# A minibinder against the sulfur relay protein DsrH

The target was the sulfur relay protein DsrH from *Methanobacterium subterraneum*.

Target sequence: MHIGLILTKSPSESGFKTFIDFAQLYISNNQISIYLVGNGIYGARKNYKNQDLETIFKNSRVHVYGNDLNARGIQDGQIKDGLTVFEHYDNLVMDIMENFDQVVSF

Starting binder sequence: MKISLAEAFMIILDLALDHPEAFPILLSYLKKLPPPTRKSIIRGLIKAIDESDEPDDPEIAYHKREYRREFEKMLQ

This is the structural model for those sequences.
Amino acid sequence: MHIGLILTKSPSESGFKTFIDFAQLYISNNQISIYLVGNGIYGARKNYKNQDLETIFKNSRVHVYGNDLNARGIQDGQIKDGLTVFEHYDNLVMDIMENFDQVVSF
Amino acid sequence: MKISLAEAFMIILDLALDHPEAFPILLSYLKKLPPPTRKSIIRGLIKAIDESDEPDDPEIAYHKREYRREFEKMLQ
């Protein structure tokens, strides 16, 4: 299955742990796309260390919303390698409407 | 596609409450639907707005009112 995960929570919020637990169950047998928006973009920062998150990102297609990075003063050099910065919601909406078999938001 | 069309639109509405730049895109997808399907989905979206009973911050409340107004226009 192609599963879309939308993360809005920072690492300090309880929804972040729920996201980690959910993603770990599905990354080995499914195609996973992750959209980091709102406070979820804090998981993309290079200075945030989490081994479970590293495993999840390595096995997923990860997108980070550029407008949310800019609003928080985070530059492209300050995000983890291998993540895609997107500038418009068009791709996320298209994925939800046309490509994802399941969508979960945290 | 395994999520229903109605579920997809509700997820996008929820995103648009926090991220209003998603709302015009939601409208563009609604306009592509056959009229009976479009009206059925819009009624569901209005119902979701009306049944949301959490206290909202002013920005979310504003978006709910504006989006509801646009949805009502499309039912005409």

All structures and outcomes described here were predicted by computation, and none was measured in an experiment.

## The binder's loops

The first variant carried Lys2Asn in the binder's N-terminal loop, where the lysine only grazed target Phe100 and Asp101. For this binder, the change was predicted to be binding-neutral, and it was not kept. The asparagine brushed Asp101 alone, so there was probably little to lose.

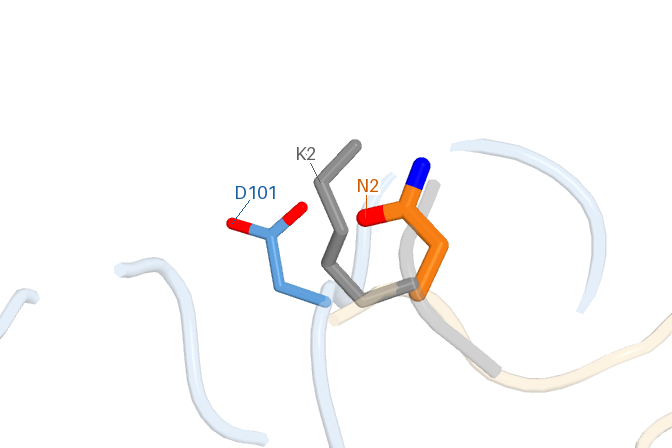
Binder change Lys2Asn beside target Asp101, with the old side chain in gray, the new one in orange and the target's residues in blue. Dashes in these pictures mark polar contacts in a single prediction; the text goes by what most predictions agree on, which may be fewer bonds.

His19Arg altered the loop between the binder's first two helices, where the histidine lay against target Tyr89 and hydrogen-bonded to it. The predicted consequence was preserved binding, and histidine stayed. Arginine retained the packing and traded the hydrogen bond for a salt bridge with target Asp68, a gain perhaps offset by the nearby positive charge of target Arg72.

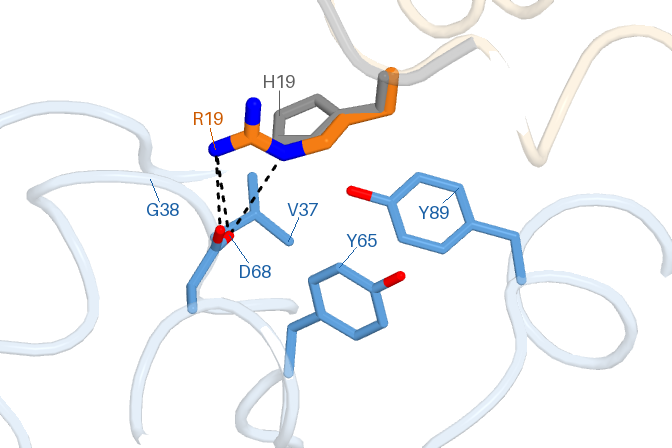
His19Arg with target Tyr65, Asp68 and Tyr89.

Lys2Arg replaced the lysine that skimmed target Phe100 and Asp101. Once it was introduced, the design became a tighter binder in the model, and the change was carried forward. The contacts did not explain the gain: arginine scarcely reached Asp101, and binder Ile3 lost its packing against target Gln102.

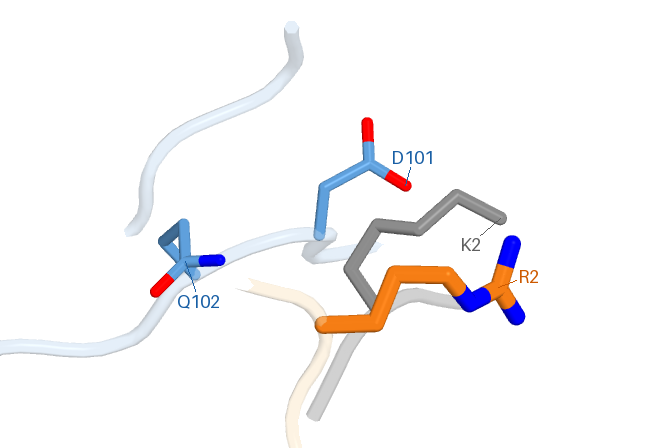
Lys2Arg with target Asp101 and Gln102.

## The target helix from Tyr89 to Glu98

Tyr29Phe removed the hydroxyl from a residue in the binder's second helix that rested on target Val93 and Met97 and hydrogen-bonded to target Glu98. This pushed predicted binding sharply downward, and tyrosine was retained. Phenylalanine kept both nonpolar contacts and added target Met94, which suggested that extra packing could not replace the bond to Glu98.

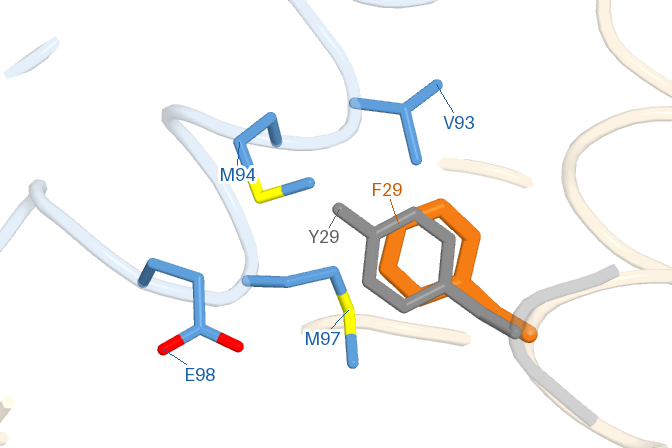
Tyr29Phe with target Val93, Met94, Met97 and Glu98.

In the same helix, Ala22Lys put a long, charged side chain where a methyl group had met target Tyr89. Carrying it, the binder was greatly impaired in predicted binding relative to the best design so far, and the change was dropped. The complex could not be modelled reliably; lysine may have been too large for the space beside the ring.

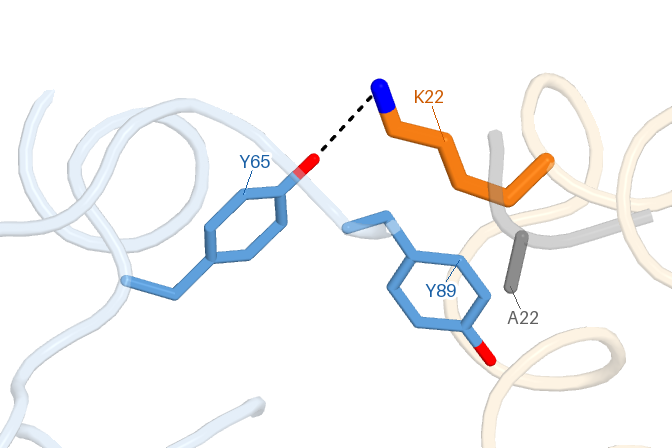
Ala22Lys with target Tyr65 and Tyr89.

Ile12Val shortened a side chain in the binder's first helix that sat against target Val93, Ile96 and Met97. In the model, it appeared to leave the binder better at binding the target, and it was adopted. Valine kept the same partners, while binder Ala8 gained contact with Met97. The smaller branched residue may have let the helix settle more snugly on this hydrophobic patch.

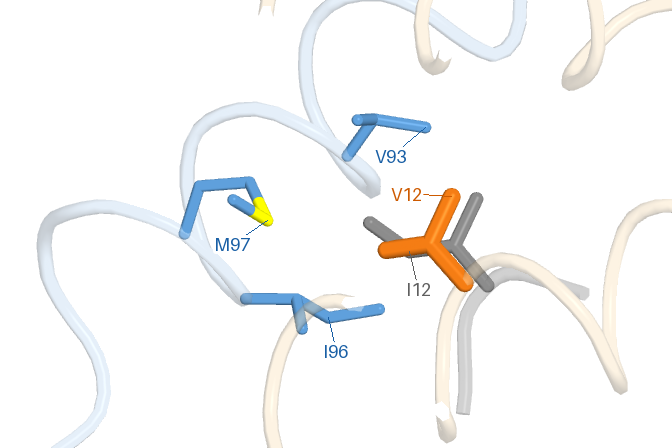
Ile12Val with target Val93, Ile96 and Met97.

## Around target Glu98 and Asp101

Ile3Arg changed a binder loop residue that shared a main-chain hydrogen bond with target Asp101 and, in the best design so far, again touched target Gln102. For this binder, the change was predicted to hinder binding severely, and it was discarded. Arginine bonded to the backbone of target Ile96 and Phe100 in place of the original contacts. Binder Arg2 switched its hydrogen bond from the backbone of target Ile96 to that of Glu98, and binder Ala22 left target Tyr89. The long polar side chain had probably drawn the loop out of position.

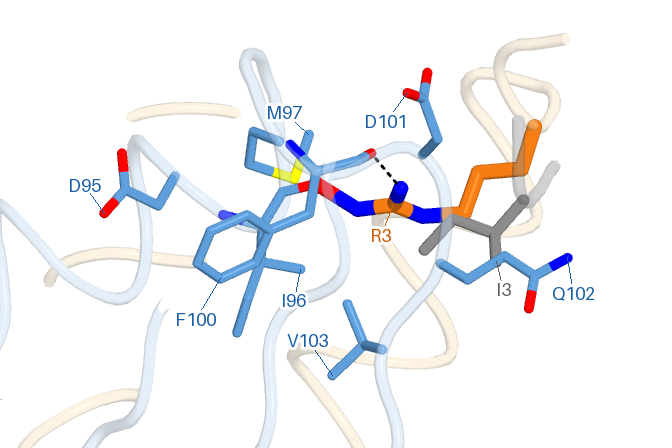
Ile3Arg with target Ile96, Phe100, Asp101 and Gln102.

Tyr29Gly removed the binder side chain that covered target Val93 and Met97 and bonded to Glu98. The computed consequence was greatly weakened binding, so tyrosine remained. No dependable binding geometry emerged. Glycine offers neither ring nor hydroxyl, and its flexibility may also have loosened the helix.

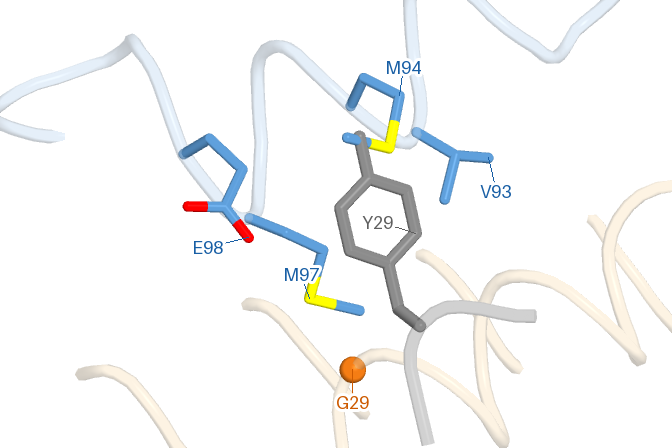
Tyr29Gly with target Val93, Met97 and Glu98.

Ile3His placed an imidazole where the binder's isoleucine had bonded through its backbone to target Asp101 and leaned on Gln102. With it, the design became a much weaker binder in the prediction, and the change was set aside. Histidine kept the main-chain bond and added hydrogen bonds to the backbone of target Ile96 and Asp101, but lost the Gln102 contact. Binder Arg2 gave up its own bond to Ile96 and lay against Asp101. As with arginine, a polar side chain here may have competed with the loop's existing interactions.

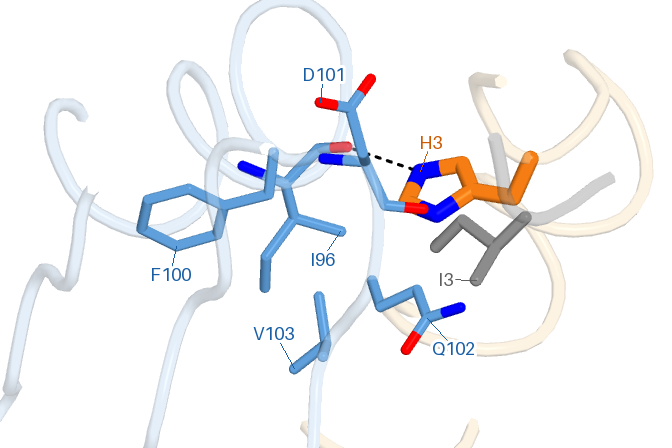
Ile3His with target Ile96, Asp101 and Gln102.

## Contacts with target Tyr89 and Gln102

Leu15Gln introduced an amide into the binder's first helix, where leucine had packed against target Tyr89 and Leu92. It pushed predicted binding strongly upward, and this variant became the best design so far. Glutamine touched target Ile6 and Leu92 and hydrogen-bonded to Tyr89, while binder His19 gained packing with target Tyr65 and a hydrogen bond to target Asp68. The likely benefit was a polar network around Tyr89, formed while glutamine's methylene groups still supplied some nonpolar contact.

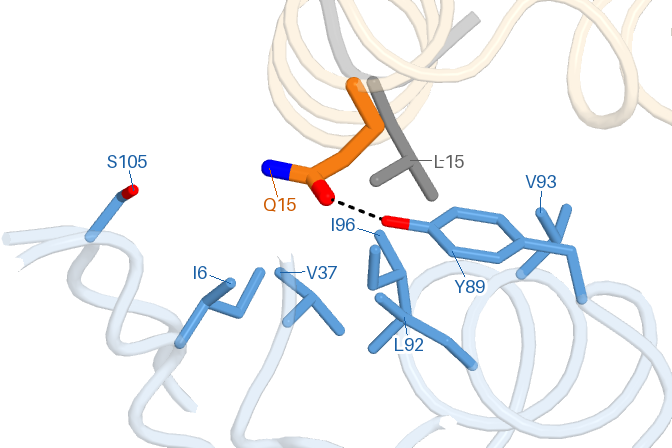
Leu15Gln with target Ile6, Tyr89 and Leu92.

Ala22Trp substituted an indole-bearing side chain for the binder methyl group facing target Tyr89. Compared with the best design so far, this variant was badly impaired in modelled binding, and alanine was kept. Its placement on the target was uncertain. Since a charged and an aromatic replacement fared alike, crowding was the simplest explanation.

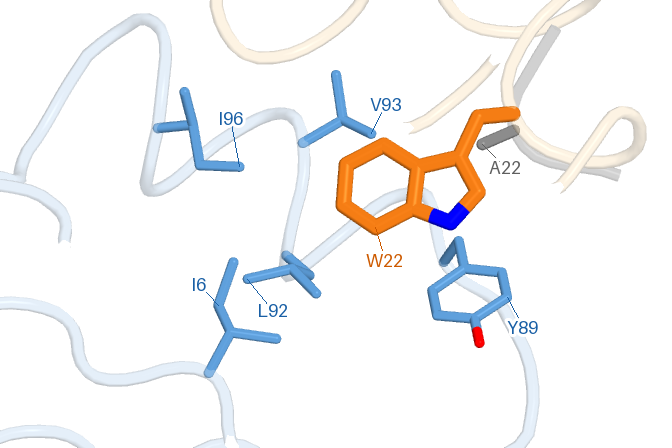
Ala22Trp with target Tyr89, Leu92 and Val93.

Ile3Leu exchanged isomers at the binder position that paired with the backbone of target Asp101 and contacted Gln102. In the model, the binder appeared no better or worse at binding, and isoleucine stayed. Leucine preserved the main-chain bond but not the packing, and binder Arg2 lost its contacts with target Met97, Glu98 and Phe100. Those contacts therefore seemed less important than having an aliphatic residue at position 3.

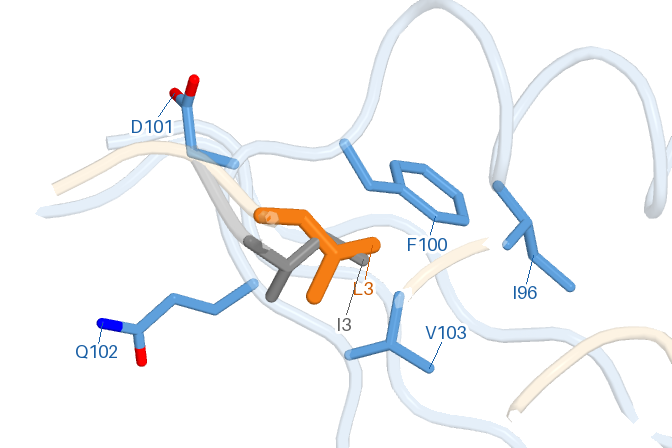
Ile3Leu with target Phe100, Asp101 and Gln102.

## The target's Tyr65 edge and Met97 patch

Glu21Lys reversed a charge in the binder's second helix, where glutamate hydrogen-bonded to target Tyr65 and lay against both Tyr65 and Tyr89. The change was predicted to hinder binding greatly and was not retained. Lysine made only glancing contact with Tyr65, and binder Arg2 lost its hold on target Glu98 and Phe100. Unlike a carboxylate, a charged amine cannot accept a hydrogen bond from a tyrosine hydroxyl, which probably contributed.

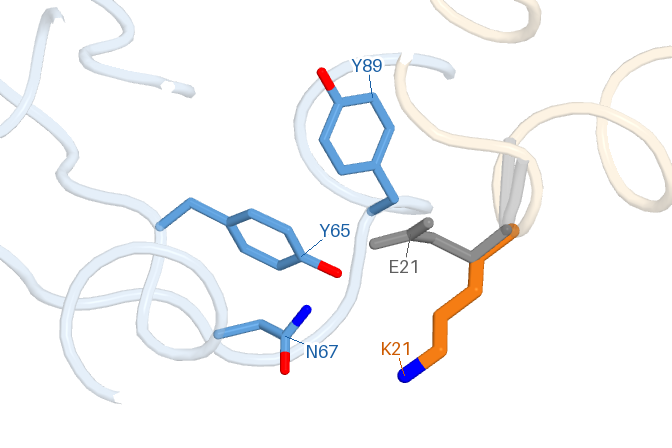
Glu21Lys with target Tyr65, Asn67 and Tyr89.

His19Leu replaced a binder residue that by now nestled among target Val37, Tyr65 and Tyr89 and hydrogen-bonded to Asp68 and Tyr89. The expected consequence was much weaker binding, and the change was rejected. Leucine touched Val37 and Tyr89 but made neither bond. Binder Ile3, Gln15 and Glu21 also lost packing against target Gln102, Leu92 and Tyr65, respectively. Nonpolar bulk alone apparently could not satisfy this partly polar site.

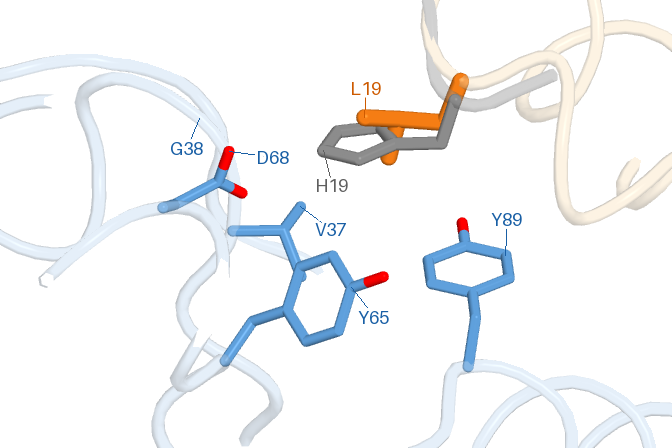
His19Leu with target Val37, Tyr65, Asp68 and Tyr89.

Val12Trp enlarged the binder residue seated on target Val93, Ile96 and Met97. Once it was introduced, the design was predicted to be a far weaker binder, so valine remained. The model gave no trustworthy arrangement of the complex. Together with the preference for valine over isoleucine, this pointed to limited room between the helices.

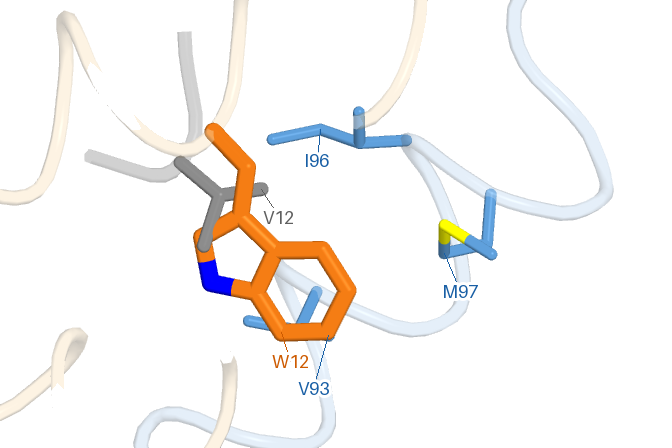
Val12Trp with target Val93, Ile96 and Met97.

His19Ser put a small polar residue in place of the binder histidine that contacted target Val37, Tyr65, Asp68 and Tyr89. This drove computed binding steeply downward, and histidine was kept. Serine touched only Tyr89, while binder Gln15 and Tyr29 lost packing against target Leu92 and Glu98, respectively. The site seemed to need reach as well as polarity, consistent with its tolerance of arginine in the starting design.

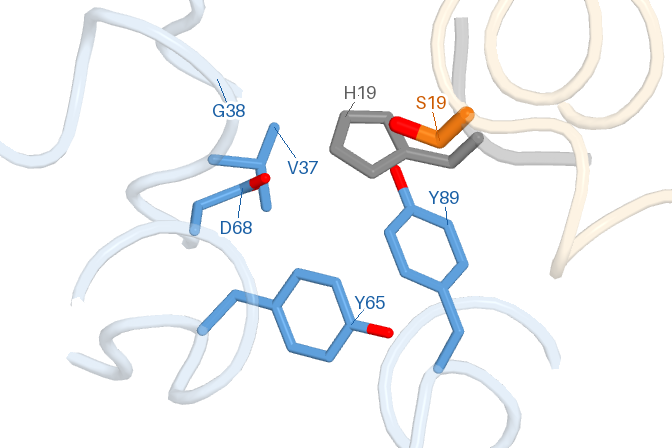
His19Ser with target Val37, Tyr65, Asp68 and Tyr89.

Phe9Val removed an aromatic ring in the binder's first helix that rested on target Met97. Carrying it, the binder was essentially unchanged in predicted binding, and the best design so far stood. Valine still reached Met97, and binder His19 gained packing against target Asp68. A smaller hydrophobic group apparently sufficed.

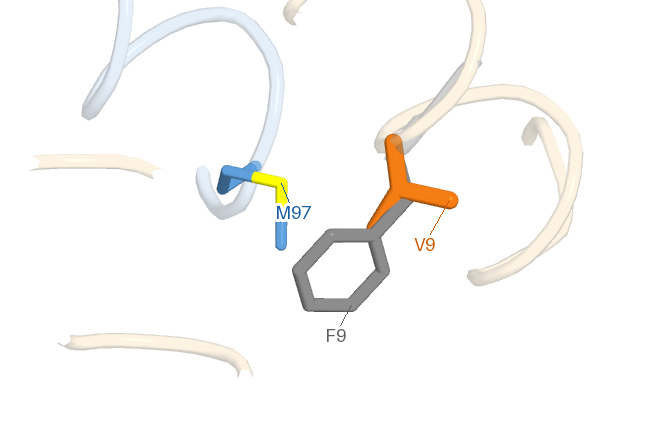
Phe9Val with target Met97.

Glu21Arg replaced the binder glutamate that bonded to target Tyr65 and packed against Tyr65 and Tyr89. In the model, it left the binder far worse at binding the target, and it was not adopted. Arginine hardly met Tyr65, and binder Arg2 lost its packing against target Glu98. As with lysine, the missing hydrogen-bond acceptor was a likely cause, although positive charge or greater length could also have mattered.

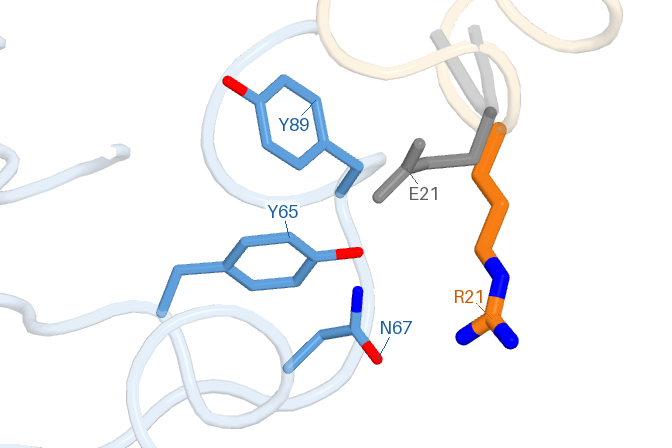
Glu21Arg with target Tyr65, Asn67 and Tyr89.

## The interface as a whole

The best design overall combined Lys2Arg, Ile12Val and Leu15Gln, and it was predicted to bind far better than the starting binder, with a confidently modelled interface.

Final binder sequence: MRISLAEAFMIVLDQALDHPEAFPILLSYLKKLPPPTRKSIIRGLIKAIDESDEPDDPEIAYHKREYRREFEKMLQ

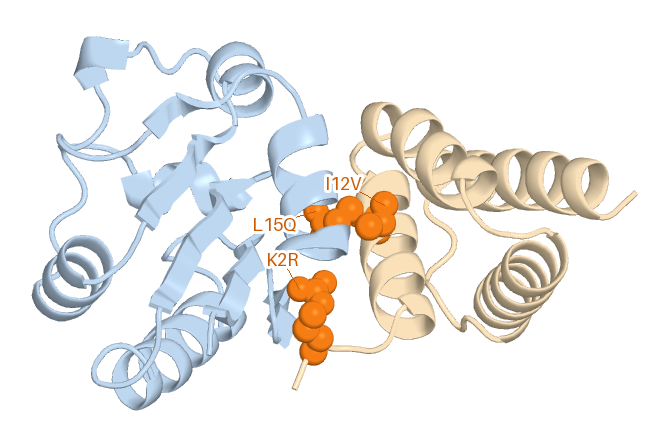
The final complex, with the target in pale blue, the binder in pale orange and the side chains that differ from the start as orange spheres.

Against the target's Val93, Ile96 and Met97, the predictions favored closely fitted hydrophobic residues. Binder position 12 did best with valine and did not accept tryptophan, whereas position 9 took either phenylalanine or valine. Binder Ala8, Ile11 and Ile25 added to this surface but were never varied. Beside target Tyr89, position 22 favored alanine over bulky replacements.

Around that core, the predictions favored specific hydrogen-bonding partners: binder Gln15 for target Tyr89, His19 for target Asp68 and Tyr89, Glu21 for target Tyr65, and Tyr29 for target Glu98. In the binder's N-terminal loop, they favored arginine at position 2 and an aliphatic residue at position 3, with its main chain bonded to target Asp101. They disfavored large polar side chains at position 3, short or purely nonpolar ones at 19, long cationic ones at 21, and loss of the tyrosine hydroxyl at 29.